The target is coronafacic acid synthetase from Actinomycetes.

Target sequence: MITALPDDLTILGEGRVERAEPARRQRIPSMYADPVAWLVLEAIDQALADCMDTVRQAADDVAVILVSTHATVDTMADVARATETGRLSPLRFAGASPGGAASLACIVHSLRGPSLLLTTEPGTGWPTALTVARCWLRTAAASQVLLSAHTADAQQGHQVRTALLTHEEQR

Starting minibinder sequence: MKTKKVKLTLEEQTKDGSKVLAEFEVDEDDDDDYVNGIFRDPDGFVTLISIPKELFELYKNALRKISNPDSKYIFKFEVIE

The two are predicted to dock like this:
Amino acid sequence: MITALPDDLTILGEGRVERAEPARRQRIPSMYADPVAWLVLEAIDQALADCMDTVRQAADDVAVILVSTHATVDTMADVARATETGRLSPLRFAGASPGGAASLACIVHSLRGPSLLLTTEPGTGWPTALTVARCWLRTAAASQVLLSAHTADAQQGHQVRTALLTHEEQR
Amino acid sequence: MKTKKVKLTLEEQTKDGSKVLAEFEVDEDDDDDYVNGIFRDPDGFVTLISIPKELFELYKNALRKISNPDSKYIFKFEVIE
Repeated sequence: MITALPDDLTILGEGRVERAEPARRQRIPSMYADPVAWLVLEAIDQALADCMDTVRQAADDVAVILVSTHATVDTMADVARATETGRLSPLRFAGASPGGAASLACIVHSLRGPSLLLTTEPGTGWPTALTVARCWLRTAAASQVLLSAHTADAQQGHQVRTALLTHEEQR
Repeated sequence: MKTKKVKLTLEEQTKDGSKVLAEFEVDEDDDDDYVNGIFRDPDGFVTLISIPKELFELYKNALRKISNPDSKYIFKFEVIE
């Protein structure tokens, strides 16, 4: 639940994506990323909409945290099936990597801060993710944190919520 | 309770040697349902990961199937202690 922030955090931007069907693969040849990674990127783009140039100027200090139960599981399953047919690309293994769901946004926006993937239910993992975000901001490991949560179920489809967080402005 | 650190690497053989395509360095604990560690992609981005052991085993098995005598891809598994 994003509404229970510590006093020392400010939300600079938010994004929300809802998609009944999984995101389709993009046509960028080197970007064989899991559909969840593309949805997370879309939500991040929304959170950055009014501050994209400022974030890119501070890209070395922007971190990403993703909490997602499923992460890249669909692409992992596809890779396992493709191994049986012999039609396997090494780029698909990179895209099936568990960390890829968080790292796609880092690649696209050249974000060089720390990144974290927690593969747990967002309700369970959110307190931990928030604690890490607060720690990274307090220790100056990052100046801003993109904090994303992804859920999926068979009836409602996919949802991603993203918040761009920073220290309280008075500091 | 015993924890071991494991390194998994997927490499591509090239004329200039091996190129690392993916690297995991994770802590495995027999009593934990999660695997924790780091992932390094070929572009150099490092991500801290915490993933269910069942999911990690699926991925590890897929990596193992790529590595064979006729493939330019080598899967390496090392226990680091």

All the structures and effects described here are predictions from a model, and none has been checked by experiment.

The first variant, Phe24Leu, ranks about level with the starting design, which remains the running best. The substitution trades an aromatic ring for a smaller aliphatic side chain in the binder's second strand. Neither design settles into a reliable position on the target, so there are no contacts to compare.

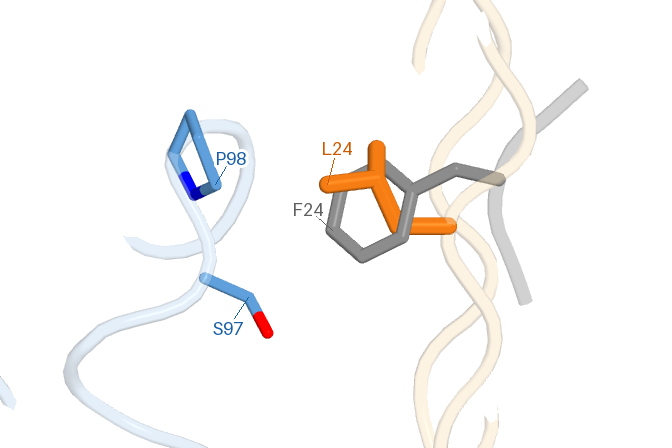
Phe24Leu near the target's Ser97 and Pro98, with the old side chain in gray, the new one in orange and target residues in blue. Dashes in these pictures mark polar contacts in a single prediction; the discussion ignores those that don't recur across predictions.

Pro52Ser + Leu55Tyr ranks better and becomes the running best. The binder now has a defined placement. Ser52, in its fifth strand, makes a backbone hydrogen bond to the target's Thr119. Tyr55, in its helix, lies against the target's Ala71, Thr72, Val73 and Pro98, and hydrogen-bonds to Thr72 and to the backbone of Thr72 and Val73. Serine has the backbone NH that proline lacks, and tyrosine combines a broad ring with a polar tip, so either could help to anchor the binder.

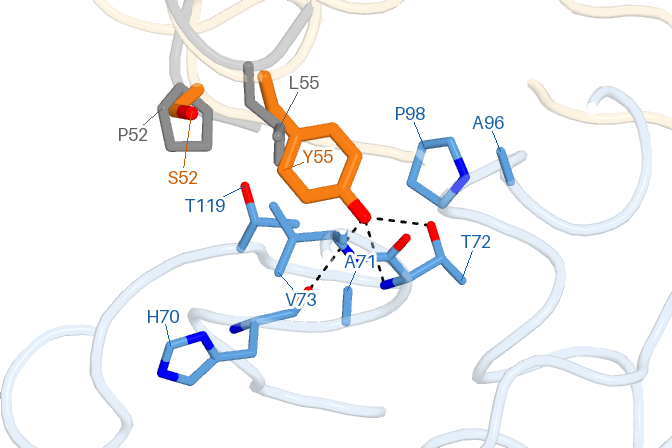
Pro52Ser + Leu55Tyr, with target residues including Ala71, Thr72, Val73, Pro98 and Thr119.

Tyr59Phe + Ala62Leu brings a further predicted gain, and both substitutions are kept. At helix position 59, tyrosine touches the target's Met76 and Pro98, while phenylalanine also reaches Phe93 and Ser97. One turn along, Ala62 only grazes the target's Met76, whereas leucine rests against Met76, Val79 and Ala80. This surface is largely nonpolar, so shedding a hydroxyl and lengthening a hydrophobic side chain both plausibly suit it.

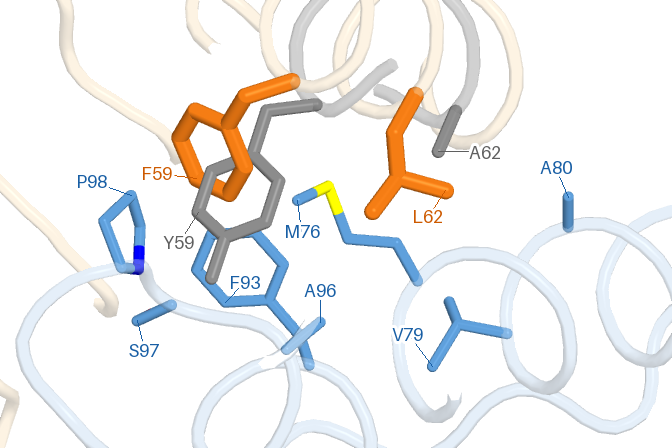
Tyr59Phe + Ala62Leu, with target residues including Met76, Val79, Ala80, Phe93 and Pro98.

Asp43Phe + Phe45Arg is predicted to boost binding, and the pair joins the running best. Asp43, in a binder loop, has no lasting contact, but phenylalanine there meets the target's Pro90, Leu91 and Ala94. In the fifth strand, Phe45 gives up its contact with the target's Cys106 for an arginine that just brushes Ser103, Cys106, Ile107 and Leu111. The binder's Phe39 also gains contact with the target's Pro98. The newly covered hydrophobic patch is an appealing explanation, although the substitutions are not tested separately.

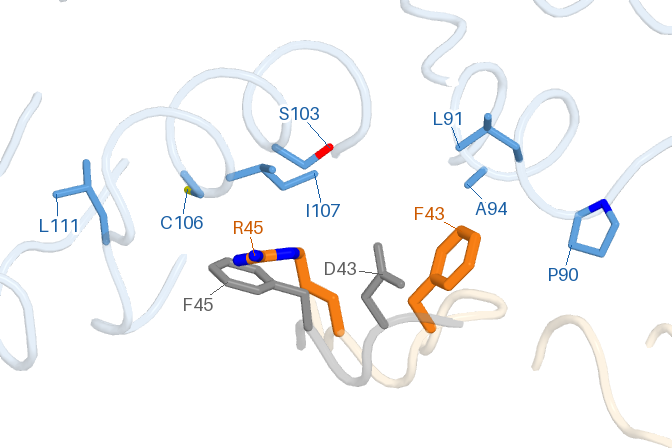
Asp43Phe + Phe45Arg, with target residues including Pro90, Leu91, Ala94, Cys106 and Ile107.

With Tyr55Phe + Phe59Leu, the design ranks worse, and the running best stands. Phe55 keeps the tyrosine's packing partners but has no hydroxyl, and the hydrogen bond to the target's Thr72 disappears. Leu59 retains the target's Pro98 while losing Met76, Phe93 and Ser97, and the binder's Phe39 loses Pro98. The missing hydrogen bond and the smaller hydrophobic footprint could each contribute.

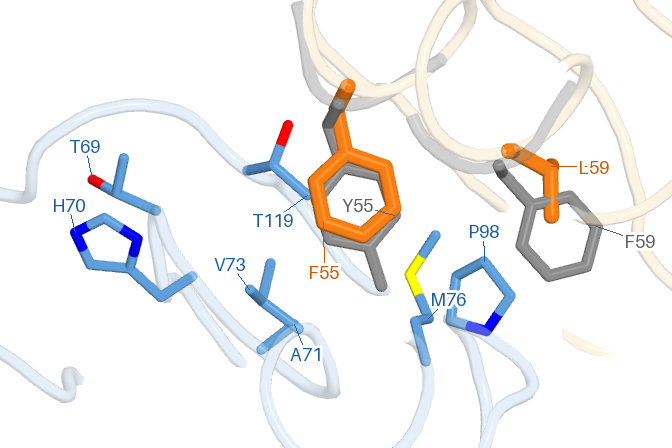
Tyr55Phe + Phe59Leu, with target residues including Ala71, Val73, Met76, Pro98 and Thr119.

Val46Ala + Leu62Arg gives a large predicted loss and is dropped. Strand position 46 only skims the target's Ser115 with either side chain. Arg62, however, holds on to the target's Ala80 alone, giving up Met76 and Val79. Elsewhere, the binder's Thr47 gains the target's Gly99, and Ile51 gains Pro98 as Phe39 loses it. A charge on the nonpolar helix surface is the likelier problem, though alanine also favors strands less than valine does.

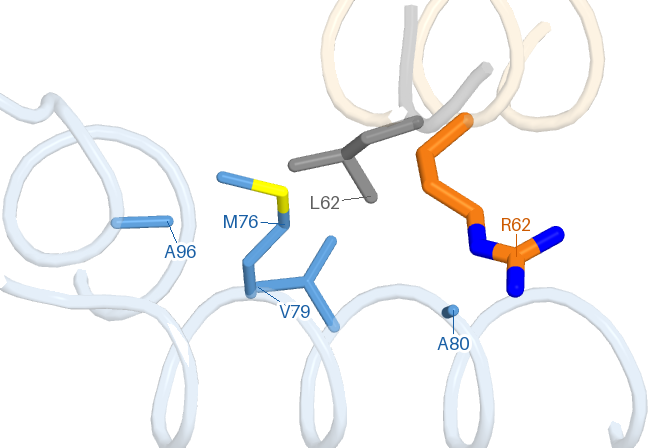
Leu62Arg, with the target's Met76, Val79, Ala80 and Ala96.

Phe59Trp ranks better and is carried forward. Tryptophan keeps the phenylalanine's contacts with the target's Met76, Phe93, Ser97 and Pro98, and adds Ala96. Because this substitution comes alone, the gain can be assigned to it. The larger indole ring probably fills the site more completely, which fits the reduced contact seen with leucine.

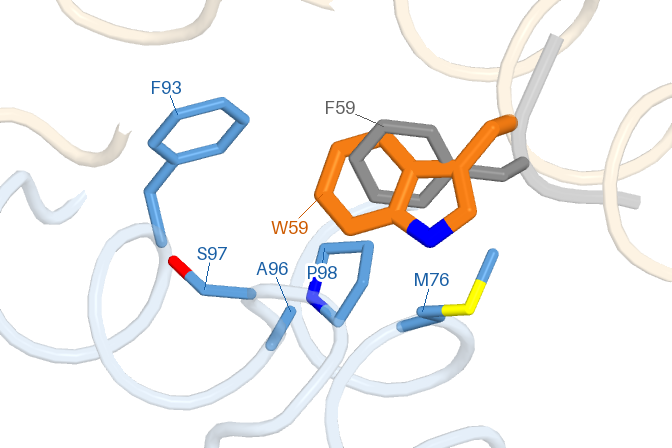
Phe59Trp, with the target's Met76, Phe93, Ala96, Ser97 and Pro98.

Ile51Tyr + Lys65Leu ranks far worse, so neither is kept. In the strand, Tyr51 adds the target's Pro98 to the isoleucine's contact with Thr119. In the helix, Lys65 lies along the target's Thr83 and Glu84 and forms a salt bridge with Glu84, whereas leucine touches only Ala80. New hydrogen bonds from the binder's Arg45, Thr47 and Tyr55 appear, but its Leu48 loses the target's Trp136. Leucine may offer too little in place of the lysine, or the bulky tyrosine may disturb the strand's fit.

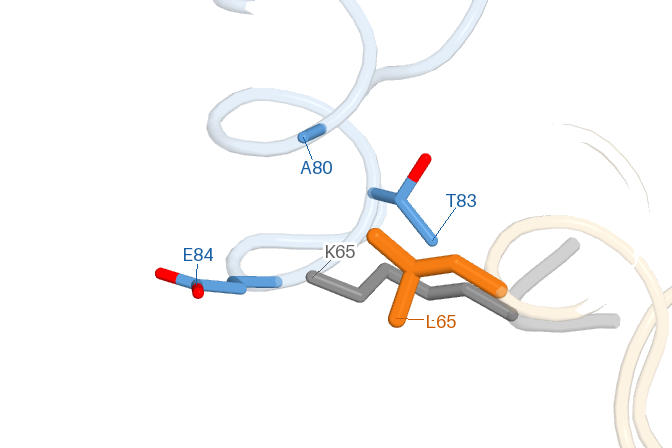
Lys65Leu, with the target's Ala80, Thr83 and Glu84.

Glu12Gln + Ser50Asn leaves the ranking essentially unchanged and is not adopted. Glu12, in the binder's first strand, has no stable partner, and glutamine only grazes the target's Pro90. Asn50 adds contact with the target's Leu118 and preserves the serine's backbone hydrogen bonds to Leu117 and Thr119. This strand pairing uses main-chain atoms, which may be why a modest side-chain change is tolerated.

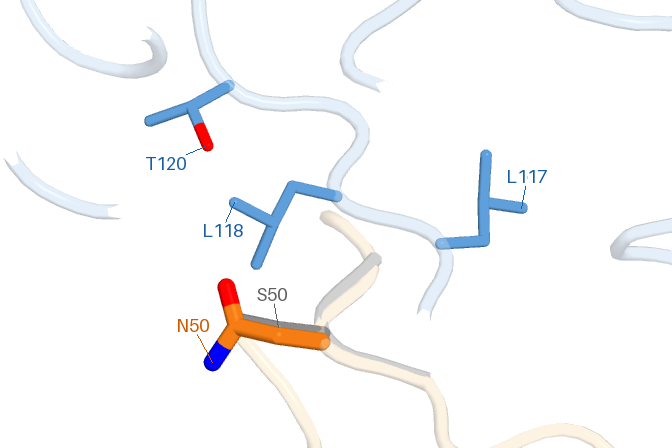
Ser50Asn, with the target's Leu117, Leu118 and Thr120.

Tyr55Asn + Leu63Arg is predicted to diminish binding sharply and is set aside. The tyrosine's hydrogen bond to the target's Thr72 and its packing with Val73, Met76, Pro98 and Thr119 give way to faint contact with His70 and Met76. Leu63 touches the target's Phe93, while arginine finds no steady partner. The binder's Ile66 also loses the target's Leu88 and Phe93, and Leu48 loses Trp136, although Leu10, Leu21 and Thr47 gain contacts. Both substitutions strip hydrophobic surface from the binder's helix, which probably loosens its fit.

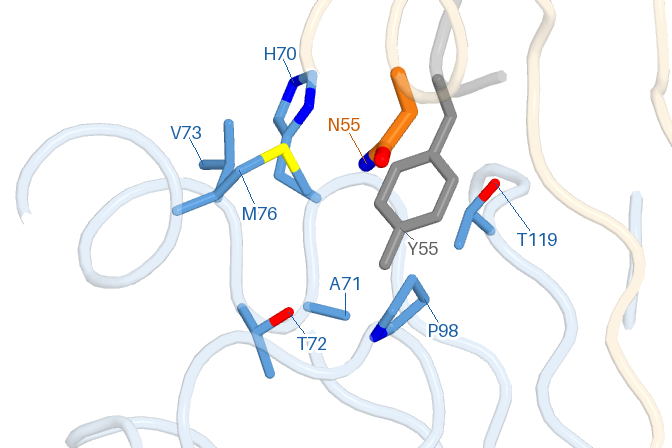
Tyr55Asn, with target residues including His70, Thr72, Val73, Met76, Pro98 and Thr119.

For Ala22Lys + Pro42His, the result is a large predicted loss, and the running best is unchanged. Ala22, in the second strand, touches the target's Phe93, and lysine extends to Ala94 and Ser97 as well. In the loop, Pro42 lightly touches the target's Ala94 and Ser97, and histidine brushes only Ala94. The binder's Phe39 shifts from the target's Pro98 to Gly99, and Leu48 loses Trp136, while Phe43 and Arg45 gain contacts. Lysine's extra reach may really be crowding, with a long, charged side chain forced into a tight, mostly nonpolar space.

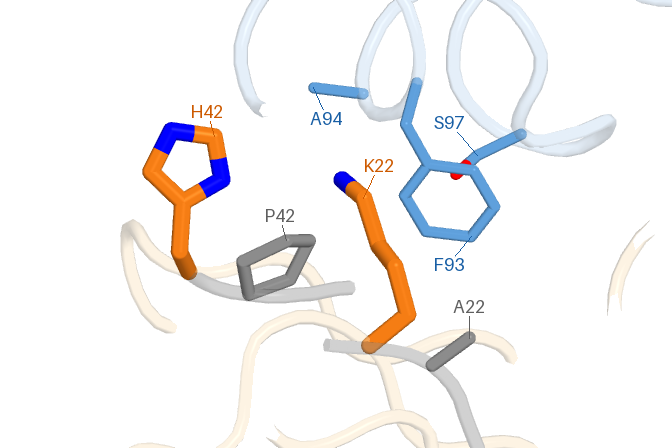
Ala22Lys + Pro42His, with the target's Phe93, Ala94 and Ser97.

Ala22Glu + Val46Lys ranks worse and is discarded. Glu22 exchanges the alanine's contact with the target's Phe93 for a hydrogen bond to Ser97. Lys46 makes a backbone hydrogen bond to the target's Ser115, which valine only skims, and the binder's Arg45 and Thr47 gain hydrogen bonds too. Yet Phe39 again moves from the target's Pro98 to Gly99, and Leu48 again loses Trp136. The same rearrangement with either charge at position 22 suggests that side-chain size matters there.

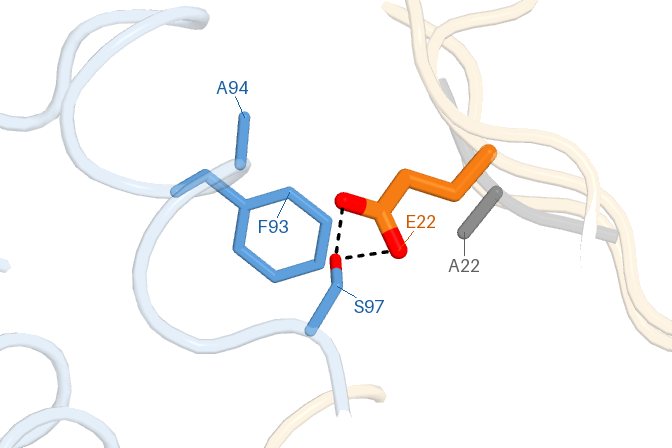
Ala22Glu, with the target's Phe93, Ala94 and Ser97.

Leu21Tyr + Ser50Lys ranks far below the running best and goes no further. Leu21, in the second strand, rests against the target's Phe93, but tyrosine makes no lasting contact. Lys50 keeps the backbone pairing with the target's Leu117 and Thr119 and adds contact with Leu118 and Thr120. The binder's Val46, Thr47 and Leu58 gain contacts as well. Losing Phe93 may be costly, as may a charge beside Leu118, but the contacts do not readily explain so large a drop.

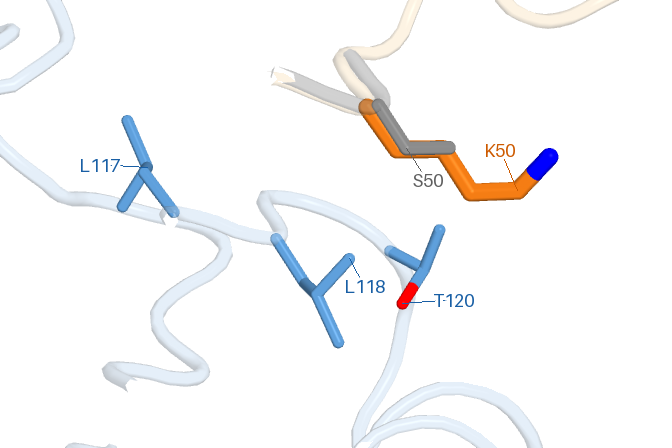
Ser50Lys, with the target's Leu117, Leu118 and Thr120.

Leu21Val + Leu63Phe produces a predicted loss and is not retained. Both original leucines contact the target's Phe93. The shorter Val21 hardly reaches it, while Phe63 maintains the contact without adding a partner, and the binder's neighboring Leu62 loses the target's Met76. Hydrophobic character alone seems insufficient around Phe93, where length and shape probably count too.

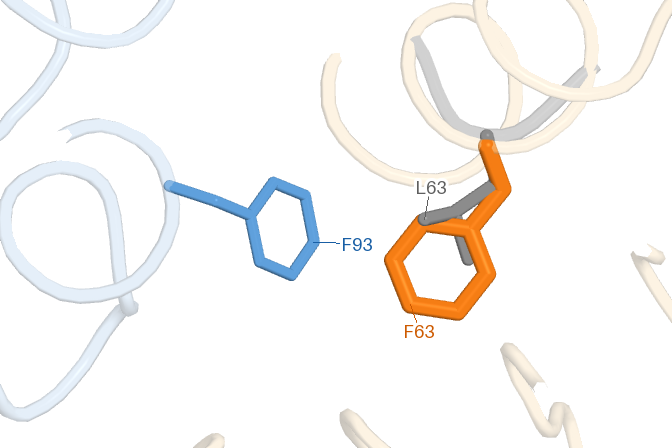
Leu63Phe, with the target's Phe93.

Pro42Met + Lys65Phe ranks better and becomes the new running best. Where proline only brushes the target's Ala94 and Ser97, Met42 settles against Pro90 and Ala94. Phe65 gives up the salt bridge but keeps contact with the target's Thr83 and Glu84 and adds Ala80. The binder's Leu21, Arg45 and Ile66 also gain the target's Pro90, Ile107 and Val79, respectively. The salt bridge is therefore dispensable in this combination. Broader packing may compensate, since phenylalanine spans a stretch of the target helix that leucine at position 65 does not.

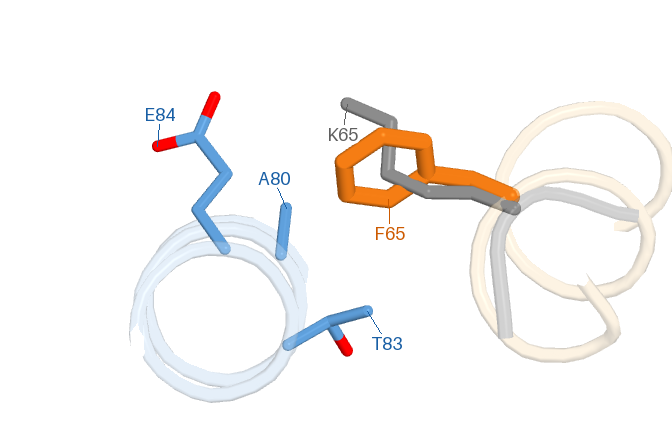
Lys65Phe, with the target's Ala80, Thr83 and Glu84.

Ala22Leu + Leu48Ile is predicted to diminish binding, so the running best holds. Despite its greater size, Leu22 makes only marginal contact with the target's Phe93. Ile48 preserves the backbone hydrogen bonds to the target's Ser115 and Leu117 and the contact with Leu116, but loses Trp136. The binder's Arg45 also loses the target's Ile107. Isoleucine branches closer to the backbone than leucine and may not reach the tryptophan, while position 22 again appears to lack room.

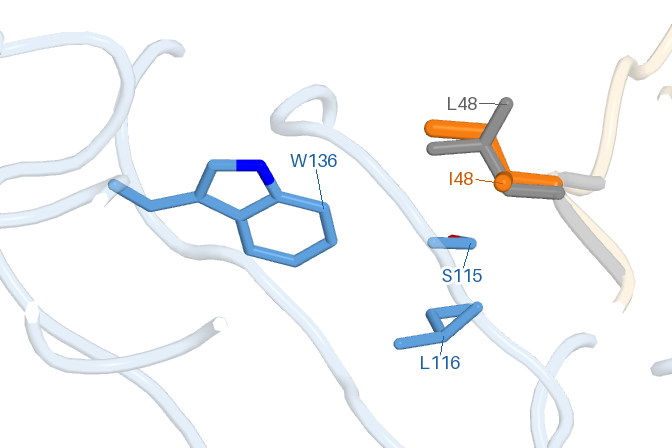
Leu48Ile, with the target's Ser115, Leu116 and Trp136.

Tyr34Asn + Leu62Val ranks worse and is left out. In the third strand, Asn34 replaces the tyrosine's packing against the target's Thr120 with a hydrogen bond. Val62 loses the leucine's hold on the target's Met76, Val79 and Ala80. The binder's Leu58 picks up Met76, but Leu21 loses the target's Pro90, Ile66 loses Val79, and Tyr73 loses a hydrogen bond to the Leu88 backbone. Like alanine, valine is probably too short at position 62, and it is less suited to a helix than leucine.

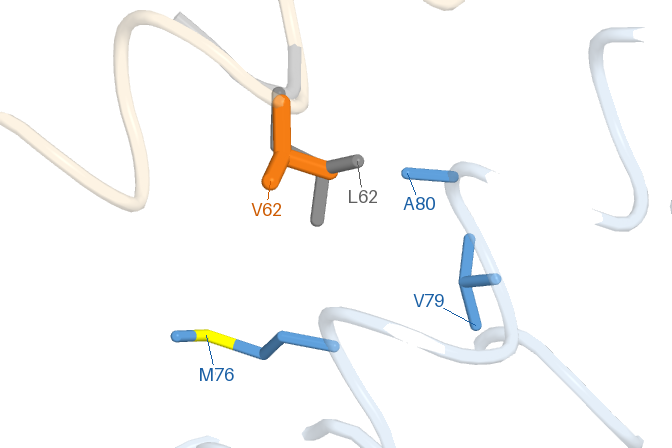
Leu62Val, with the target's Met76, Val79 and Ala80.

The best design overall carries Pro42Met + Asp43Phe + Phe45Arg + Pro52Ser + Leu55Tyr + Ala62Leu + Lys65Phe, together with Tyr59Trp, reached by way of phenylalanine. It ranks far better than the start, and its interface is predicted with confidence.

Final sequence: MKTKKVKLTLEEQTKDGSKVLAEFEVDEDDDDDYVNGIFRDMFGRVTLISISKEYFELWKNLLRFISNPDSKYIFKFEVIE

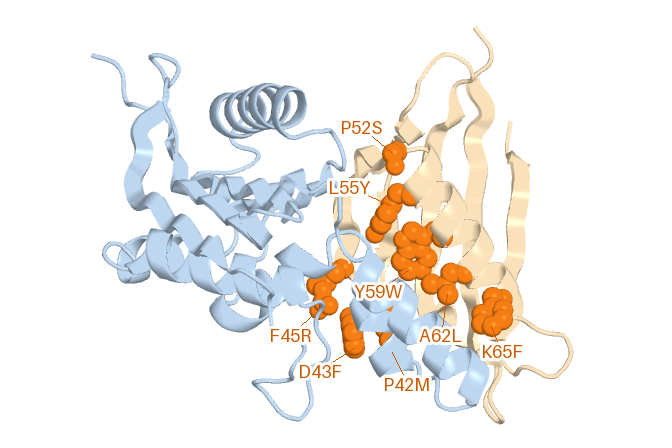
The final complex, with the target in pale blue, the binder in pale orange and side chains that differ from the start as orange spheres.

Against this target, the predictions favor a paired strand beside a broad hydrophobic interface. The binder's Leu48, Ser50 and Ser52 make backbone hydrogen bonds along the target's Ser115, Leu117 and Thr119. Leucine at 48 also reaches the target's Trp136, a contact missing from several lower-ranked variants. On the binder's helix, the favored residues are tyrosine at 55, for packing and a hydrogen bond to the target's Thr72; tryptophan at 59, between Met76, Phe93 and Pro98; leucine at 62, over Met76, Val79 and Ala80; and phenylalanine at 65, along Ala80, Thr83 and Glu84.

Around the target's Phe93, the predictions favor keeping the binder's Leu21, Leu63, Ile66 and small Ala22, with Met42 covering the target's nearby Pro90 and Ala94. Phe43 arrives with a gain but is not among the final contacts, so its role is less certain. Best avoided are charges at binder positions 22, 62 and 63, bulk at 22, smaller side chains at 55, 59 and 62, and trading hydrophobic packing for extra hydrogen bonds. Most of these preferences are inferred from paired substitutions, and only the predicted gain from Phe59Trp is shown in isolation.